Target, a CBS domain-containing protein from Haloquadratum walsbyi: MSTPATYRDSTQLCLPCETVAEFRESLNEQFVITVVTGDDDCCIIGSPVEIESVTRFLVRRGVLTQ

Starting antibody Fv: VH: DVQLKQSGSSLVQPSQSLSVTCTVSGFSGPYYWDHWVRQSPGKGLEWLGVILLGDNHHYNAAFISRLSITKDNSKSQVFFKMNSLQARDTAIYYCARKDILTDEKTAMEYWGQGTSVTVSS VL: DIQVTQTPSSLSASLGGKVTITCKTSQDVKKYLAWYQHKPGKGPRLLIHYASNLQPGIPSRFSGSGSGRDYSFSISNLEPEDIATYYCLQYYSPPTFGGGTKLEIK

A model of the two together, with the target as the first chain:
Amino acid sequence: MSTPATYRDSTQLCLPCETVAEFRESLNEQFVITVVTGDDDCCIIGSPVEIESVTRFLVRRGVLTQ
Amino acid sequence: DVQLKQSGSSLVQPSQSLSVTCTVSGFSGPYYWDHWVRQSPGKGLEWLGVILLGDNHHYNAAFISRLSITKDNSKSQVFFKMNSLQARDTAIYYCARKDILTDEKTAMEYWGQGTSVTVSS
Amino acid sequence: DIQVTQTPSSLSASLGGKVTITCKTSQDVKKYLAWYQHKPGKGPRLLIHYASNLQPGIPSRFSGSGSGRDYSFSISNLEPEDIATYYCLQYYSPPTFGGGTKLEIK
């Protein structure tokens, strides 16, 4: 299990690993984030501002729903 | 005419749990984060946590062991639960919504009317 | 976490006057700082986001400025409806409110 340890002042967005894998290179290039593999999901970790930007990036590509 | 309507005020005995429901109407965007904030006597406003897309959430570290924020998108509802209340938890509790798609740099824009919670001694 | 120091804790000012409230953060918040008005019985009202961006429908006599760790908020031409408590909020990291400023108009 590689669930991230508690990161002070950071936020995570956990998605199916298949979804994260499609965009992993783009995400790491454009945002200040860390991707860690959890039990069932892949988690994108960053500041709240970075996670908001990542969310917007993924939403605009039709990947996320509410 | 976005409205966030919160469930009514409550009197809670020590060690009991608080549950507040926030029902949203008039919001047209499909992408948003829902926050919870409280105002306690003498302390002003205090951020408690946020529910993101899906089941993703982030809680204030001081509350992480007692707090649960969940939602039901089909009913446009967000649920706040806090366990083990004590006198210091007496406050007005607010839900607030942030649109994450239309204004990249905005803050929590839409607020509920508040739910007054008194924890008796 | 990021500490936010808001000053002053209270103000008394005359109608038509001007007041300034400041917030200092323990770390650079990259202009992710908002200003709220809060009146009893109502939810907080967002006035300004991203340090200086006025919300739609808010009068231009409200203004904000700052960068880094130092931010200011001003109300000019004070009106009776401006009686409220004002809060800053940093939202660069998990949100932290300032301690608030209670404004009275004499």
């Amino acid at each position: 299990m590689s669930t991230p340890a508690t990161y002070r002042d950071s936020t995570q967005l956990c998605l199916p690993c298949e979804t994260v894998a499609e965009f992993r290179e783009s995400l790491n290039e454009q945002f200040v984030i860390t991707v860690v593999t959890g039990d069932d999901d892949c988690c994108i970790i960053g500041s709240p501002v970075e996670i908001e930007s990542v969310t917007r990036f993924l939403v605009r590509r039709g990947v996320l729903t509410q | 005419d976005v409205q966030l309507k919160q469930s009514g005020s409550s009197l809670v005995q020590p060690s009991q749990s608080l549950s507040v429901t926030c029902t949203v109407s008039g919001f047209s965007g499909p992408y948003y984060w829902d926050h919870w904030v409280r105002q306690s006597p003498g302390k002003g406003l205090e951020w408690l946590g946020v529910i993101l897309l899906g089941d993703n959430h982030h809680y204030n570290a001081a509350f992480i062991s007692r707090l649960s924020i969940t939602k039901d998108n089909s009913k446009s509802q967000v649920f706040f639960k806090m366990n083990s209340l004590q006198a210091r938890d007496t406050a007005i509790y607010y839900c607030a919504r942030k649109d994450i798609l239309t204004d990249e740099k905005t803050a929590m824009e839409y607020w509920g009317q508040g739910t007054s919670v008194t924890v008796s001694s | 976490d990021i500490q936010v120091t808001q000053t002053p804790s209270s103000l008394s000012a005359s109608l038509g006057g001007k007041v300034t409230i400041t917030c200092k953060t323990s770390q650079d918040v990259k202009k992710y700082l908002a200003w709220y008005q809060h009146k009893p019985g109502k939810g907080p009202r967002l006035l300004i986001h991203y340090a200086s961006n006025l919300q739609p429908g808010i009068p231009s006599r409200f203004s904000g400025s700052g960068s880094g760790r130092d931010y200011s908020f001003s109300i000019s031409n004070l009106e009776p409806e401006d009686i409220a408590t004002y809060y800053c909020l940093q939202y660069y990291s998990p949100p932290t409110f300032g301690g608030g400023t209670k404004l009275e108009i004499k």

The site comprised a loop and strand from Arg8 to Leu15, a helical face from Pro48 to Arg60, and the tail from Leu64 to Gln66. Binder residues carry H: (heavy) or L: (light), numbered sequentially along each chain, and target residues have no prefix. All structures and binding changes came from computational prediction, and none was measured. Each variant was built on the reference, the best design up to that point.

## Variant 1: H:Asn56

Mutating H:asparagine 56 to aspartate in CDR-H2 did not move predicted binding. Neither the start nor this variant settled into a reliable pose, so there were no contacts to interpret. The start remained the reference.

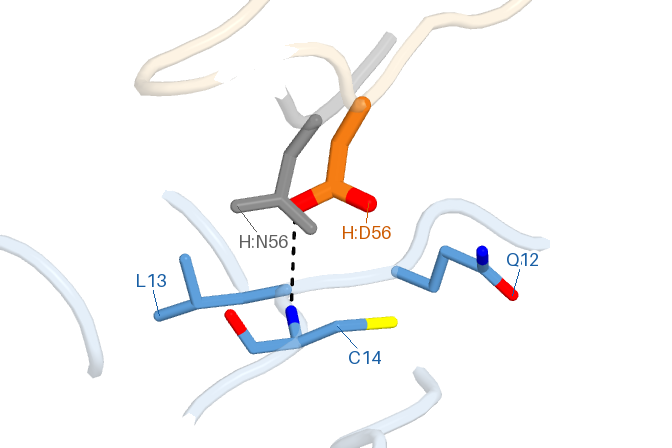
H:Asn56 to aspartate near Gln12, Leu13 and Cys14, with the old side chain gray, the new one orange and target residues blue. Each close-up shows one of several predicted models, with close polar atoms joined by dashes; some don't hold up in repeat predictions, and the text doesn't count them.

## Variant 2: H:Lys105

The mutation of H:lysine 105 to leucine in CDR-H3 was a predicted upgrade to binding. A credible pose emerged, with leucine against Val49 and Glu52. A nonpolar side chain probably suited the valine and the hydrocarbon stem of the glutamate better than a long, charged one. This became the reference.

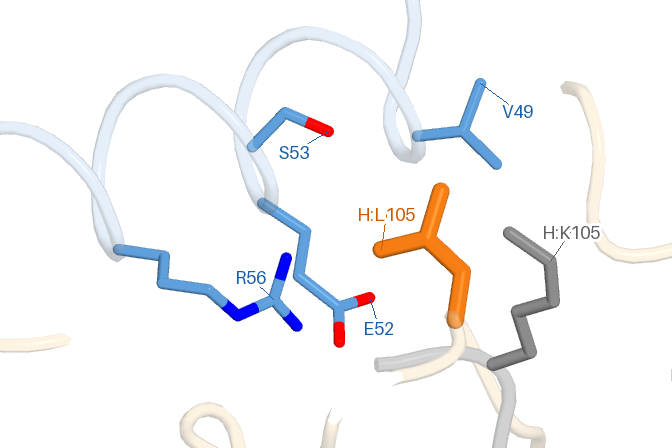
H:Lys105 to leucine beside Val49, Glu52, Ser53 and Arg56.

## Variant 3: H:Trp33

With H:tryptophan 33 changed to lysine in CDR-H1, the modelled interaction was undermined. Tryptophan had rested against Ile51 and Glu52, and without it the pose became uncertain. A positive charge apparently could not replace the ring's broad surface, even near a glutamate. Tryptophan stayed.

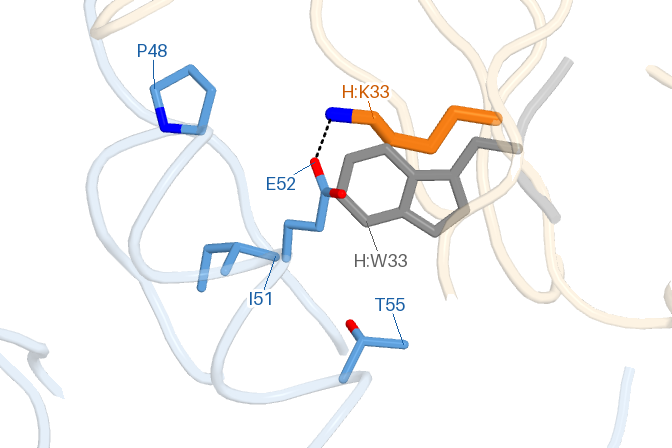
H:Trp33 to lysine near Ile51, Glu52 and Thr55.

## Variant 4: H:Pro30

The outcome of H:proline 30 to glutamate in CDR-H1 was an improvement in predicted engagement. Both residues only grazed Gln66, so local contacts did not explain it. Elsewhere, H:Lys71 gained a hydrogen bond to the Gln66 backbone and H:Leu101 met Arg56, perhaps because removing proline let the loop settle differently. The mutation was carried forward.

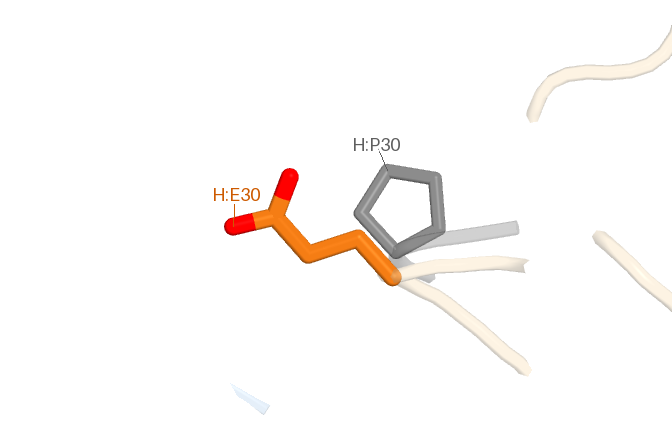
H:Pro30 to glutamate, with no target residue close enough to draw.

## Variant 5: H:His58

After H:histidine 58 to asparagine in CDR-H2, computed binding was on par with the reference. Both side chains lay against Thr11 and hydrogen-bonded to it, suggesting that a smaller polar group could do the same job. The reference kept histidine.

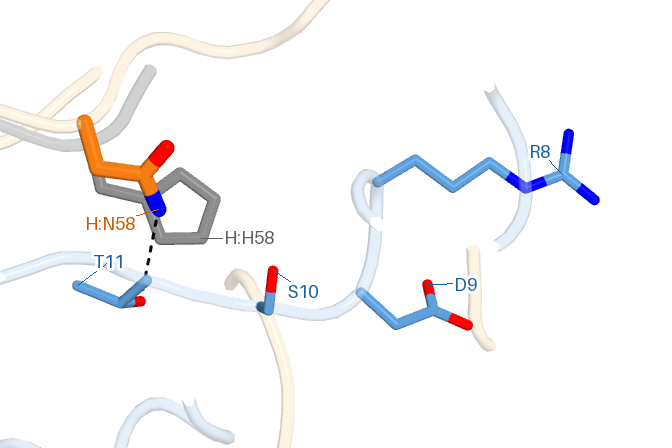
H:His58 to asparagine beside Asp9, Ser10 and Thr11.

## Variant 6: H:Tyr32

Mutating H:tyrosine 32 to glutamine in CDR-H1 severely impaired predicted binding. Tyrosine had leaned on Gln66 and hydrogen-bonded to it through its own backbone, whereas the variant had no dependable pose. Glutamine has the same backbone atoms, so the ring probably helped hold them in place. The mutation was dropped.

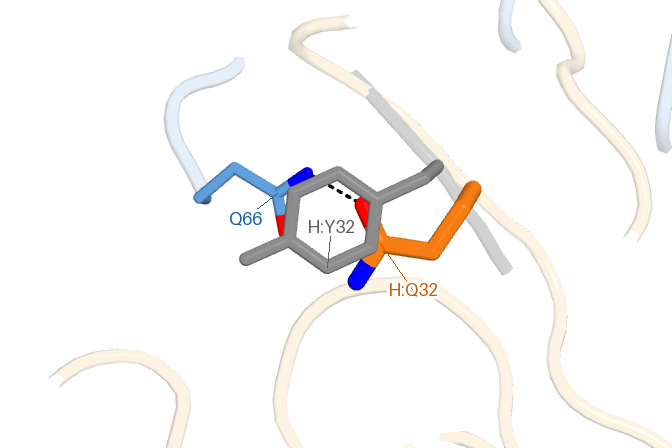
H:Tyr32 to glutamine next to Gln66.

## Variant 7: L:Pro94

The change of L:proline 94 to lysine in CDR-L3 was neutral for predicted binding. Proline had sat against Asp9 and Pro48, while lysine merely brushed Pro48 and formed no salt bridge with Asp9. The H:Lys71 bond to Gln66 also disappeared. The contacts did not explain why these losses were tolerated, and proline stayed.

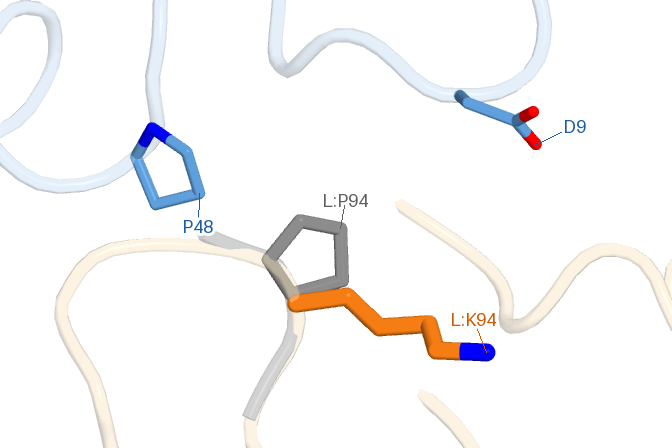
L:Pro94 to lysine near Asp9 and Pro48.

## Variant 8: H:Leu101 and H:Thr102

With H:leucine 101 changed to phenylalanine and H:threonine 102 to isoleucine in CDR-H3, the modelled interaction was weakened. Phenylalanine kept leucine's contact with Val59 but traded Arg56 for Arg60. Isoleucine lost threonine's backbone hydrogen bond to Arg56, and H:Leu105 left Glu52 and Arg56. The added bulk may have displaced the loop, though neither mutation could be blamed alone. Both were discarded.

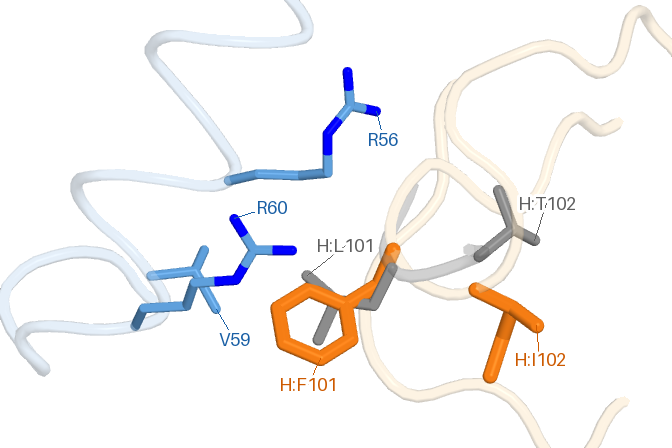
H:Leu101 to phenylalanine and H:Thr102 to isoleucine near Arg56, Val59 and Arg60.

## Variant 9: H:Gly54

The result of H:glycine 54 to glutamine in CDR-H2 was a gain in predicted engagement. Glycine had hardly reached Thr65 and Gln66. Glutamine nestled against Leu15 and Leu64 and hydrogen-bonded with both the backbone and side chain of Thr65, while H:Asn56 gained contact with Cys14. Its nonpolar stem and polar tip seemed to fill vacant space between strand and tail. This became the reference.

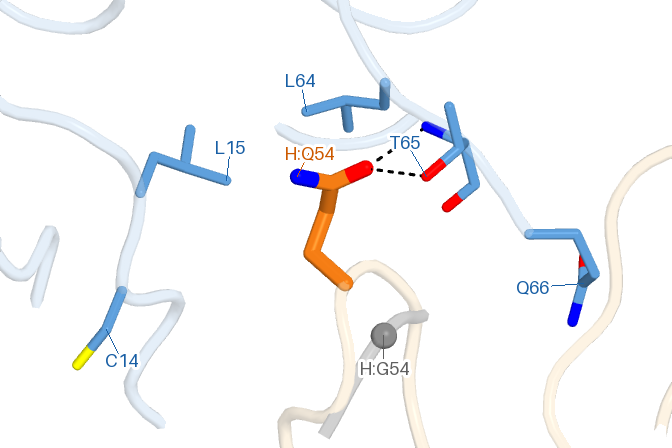
H:Gly54 to glutamine among Leu15, Leu64, Thr65 and Gln66.

## Variant 10: H:Thr102

After H:threonine 102 to glycine in CDR-H3, expected binding matched the reference. The backbone hydrogen bond to Arg56 survived, so it evidently needed no side chain. H:Glu104 gained contact with Arg56 as H:Leu101 lost it, and H:Leu105 slipped off Val49 and Glu52, with no clear net cost. Threonine was retained.

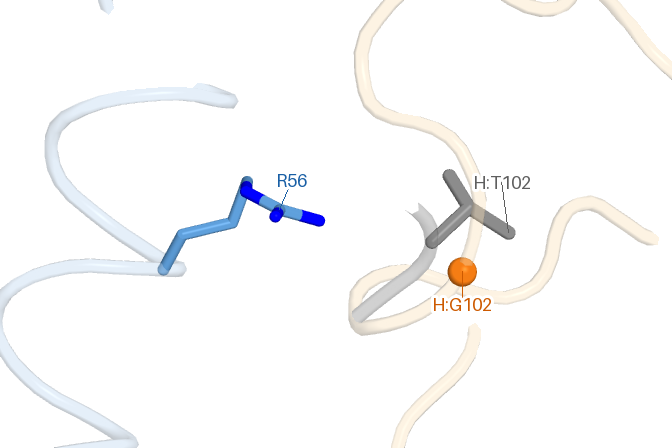
H:Thr102 to glycine beside Arg56.

## Variant 11: H:Tyr32

Mutating H:tyrosine 32 to glutamine, now with H:Gln54 present, again sharply impaired predicted binding. This time a pose formed, but glutamine only skimmed Gln66, without tyrosine's backbone bond. H:Leu53 lost Gln66, and H:Gln54 lost Leu15 and its backbone pairing with Thr65. New contacts from H:Glu30 and H:Tyr31 to Gln66, and from H:Leu101 to Arg60, did not compensate. The ring appeared to organize the wider grip on the tail, and it stayed.

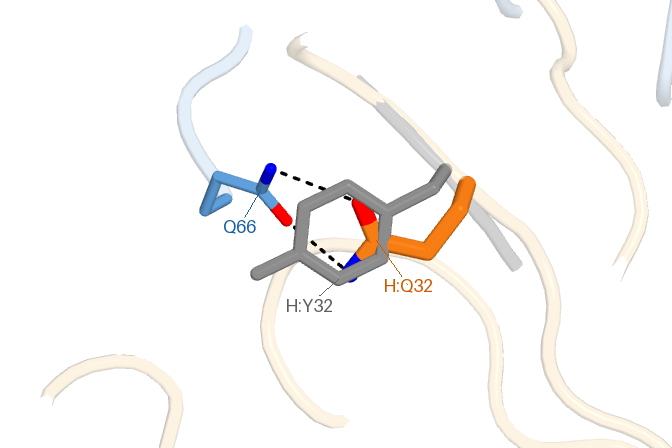
H:Tyr32 to glutamine beside Gln66.

## Variant 12: H:Asn56 and L:Pro94

Pairing H:asparagine 56 to aspartate with L:proline 94 to alanine was a predicted downgrade to binding. Aspartate kept the hydrogen bond to the Cys14 backbone but lost asparagine's close fit against Leu13 and Cys14. Alanine gave up Asp9 and scarcely reached Pro48. H:Asn73 gained contact with Gln66, while H:Lys71 lost its bond there and H:Leu105 left Val49. Since lysine at L:94 had been tolerated, a charge beside the nonpolar strand residues was a plausible cause, but an unproven one. Neither mutation was kept.

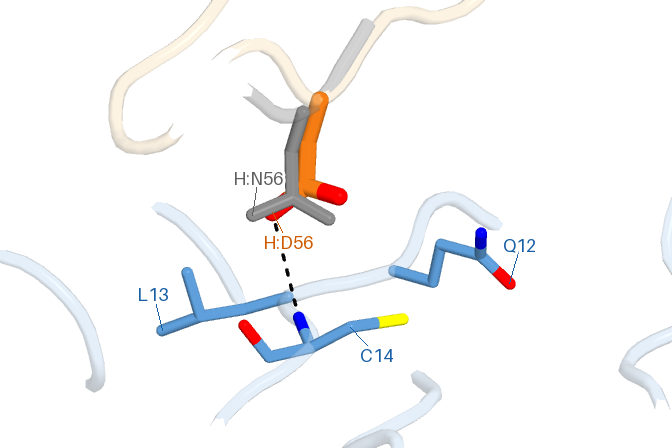
H:Asn56 to aspartate along Gln12, Leu13 and Cys14.

## Variant 13: H:Trp33 and L:Ser93

With H:tryptophan 33 changed to tyrosine and L:serine 93 to glycine, the modelled interaction was reinforced. Tyrosine gave up Ile51 but stayed against Glu52 and added a hydrogen bond to Thr55. In CDR-L3, glycine touched Pro48 as faintly as serine had. A ring bearing a hydroxyl plausibly suited this partly polar patch, although the mutations were not tested separately. Both entered the reference.

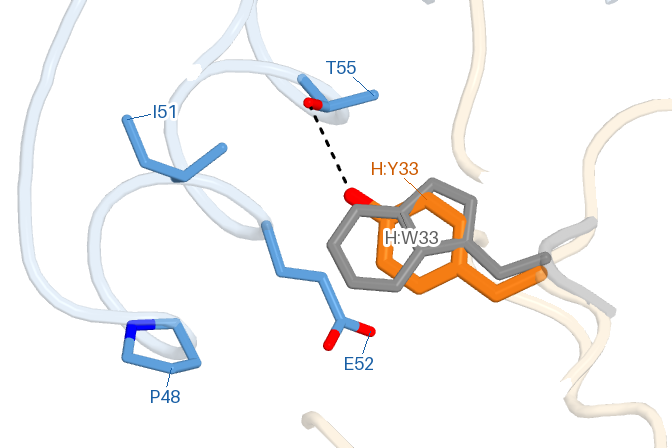
H:Trp33 to tyrosine near Ile51, Glu52 and Thr55.

## Variant 14: H:Tyr31

The outcome of H:tyrosine 31 to phenylalanine in CDR-H1 was no appreciable change in predicted engagement. The ring held on to Val59 and also reached Thr65 and Gln66, but H:Gln54 lost its backbone pairing with Thr65. These changes may have cancelled, and the hydroxyl seemed dispensable. The reference was unchanged.

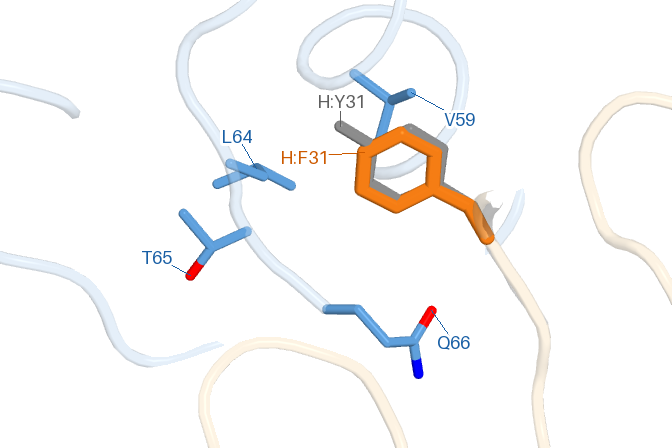
H:Tyr31 to phenylalanine near Val59, Thr65 and Gln66.

## Variant 15: H:Asp103

After H:aspartate 103 to arginine in CDR-H3, computed binding was far worse than that of the reference. Aspartate had made only glancing contact with Arg56, yet the variant lacked a reliable pose. Reversing the charge may have repelled Arg56 or disturbed the loop's shape. Aspartate stayed.

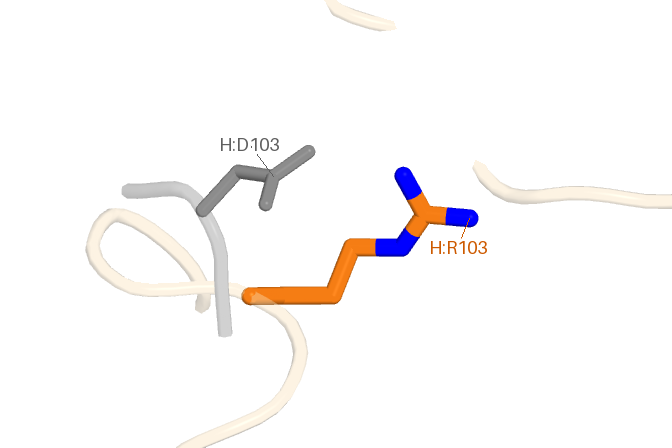
H:Asp103 to arginine, laid onto the earlier design's pose, with no target residue close enough to draw.

## Variant 16: H:Tyr31 and L:Gly93

Combining H:tyrosine 31 to tryptophan with L:glycine 93 to leucine greatly impaired predicted binding. Tryptophan spread beyond Val59 to Leu64, Thr65 and Gln66, while leucine, like glycine, hardly met Pro48. The pose shifted, and H:Tyr32 lost its bond to Gln66, H:Tyr33 its bond to Thr55, and H:Leu53 its contact with Leu64. New contacts from H:Glu30 to Gln66 and from H:His58 to Asp9 and Ser10 did not offset this. Extra bulk at either position could have caused the shift, and both mutations were dropped.

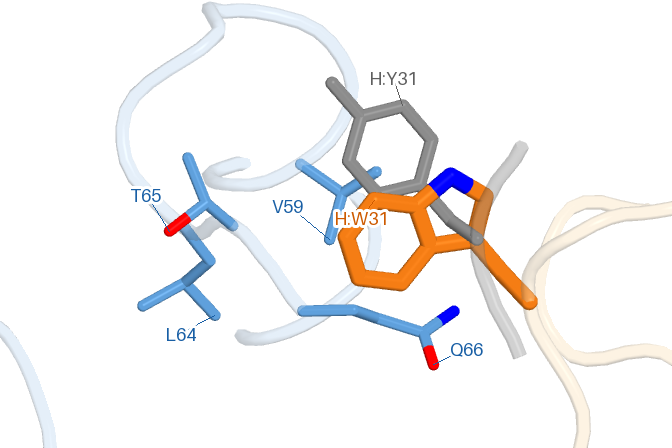
H:Tyr31 to tryptophan against Val59, Leu64, Thr65 and Gln66.

## The resulting design

Variant 13 was the best design overall: VH: DVQLKQSGSSLVQPSQSLSVTCTVSGFSGEYYYDHWVRQSPGKGLEWLGVILLQDNHHYNAAFISRLSITKDNSKSQVFFKMNSLQARDTAIYYCARKDILTDELTAMEYWGQGTSVTVSS VL: DIQVTQTPSSLSASLGGKVTITCKTSQDVKKYLAWYQHKPGKGPRLLIHYASNLQPGIPSRFSGSGSGRDYSFSISNLEPEDIATYYCLQYYGPPTFGGGTKLEIK

It carried H:Glu30, H:Tyr33, H:Gln54, H:Leu105 and L:Gly93. Its interface was modelled with confidence, and its predicted binding was far better than that of the start.

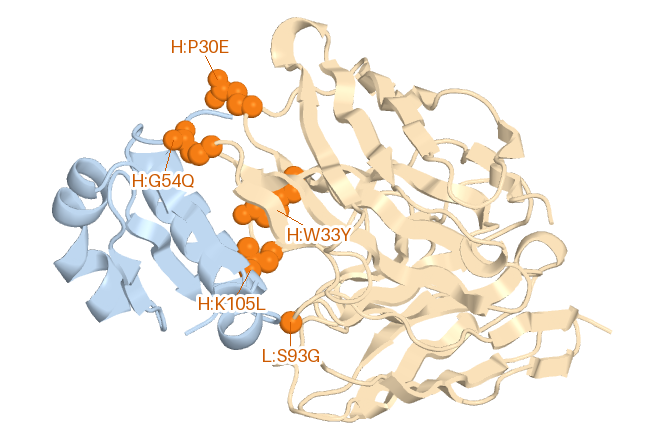
The whole final complex, with the target pale blue, the binder pale orange and side chains that differ from the start as orange spheres.

## What the predictions favored

The heavy chain carried most of the interface. On the target helix, the predictions favored leucine at H:105 against Val49, Glu52 and Arg56, and an aromatic ring at H:33, with tyrosine able to bond to Thr55. H:Lys98 formed a salt bridge with Glu52, and the backbones of H:Ile100 and H:Thr102 held Arg56.

At the tail, they favored tyrosine at H:32 for Gln66 and glutamine at H:54 to bridge Leu15, Leu64 and Thr65, with glutamate over proline at H:30. Along the strand, neutral polar residues fitted at H:56 and H:58.

They disfavored glutamine at H:32, lysine at H:33 and arginine at H:103. Paired mutations also cautioned against enlarging H:101 with H:102, enlarging H:31 with L:93, and combining aspartate at H:56 with alanine at L:94. Extra contact did not help when the hydrogen bonds to the tail and helix were disrupted.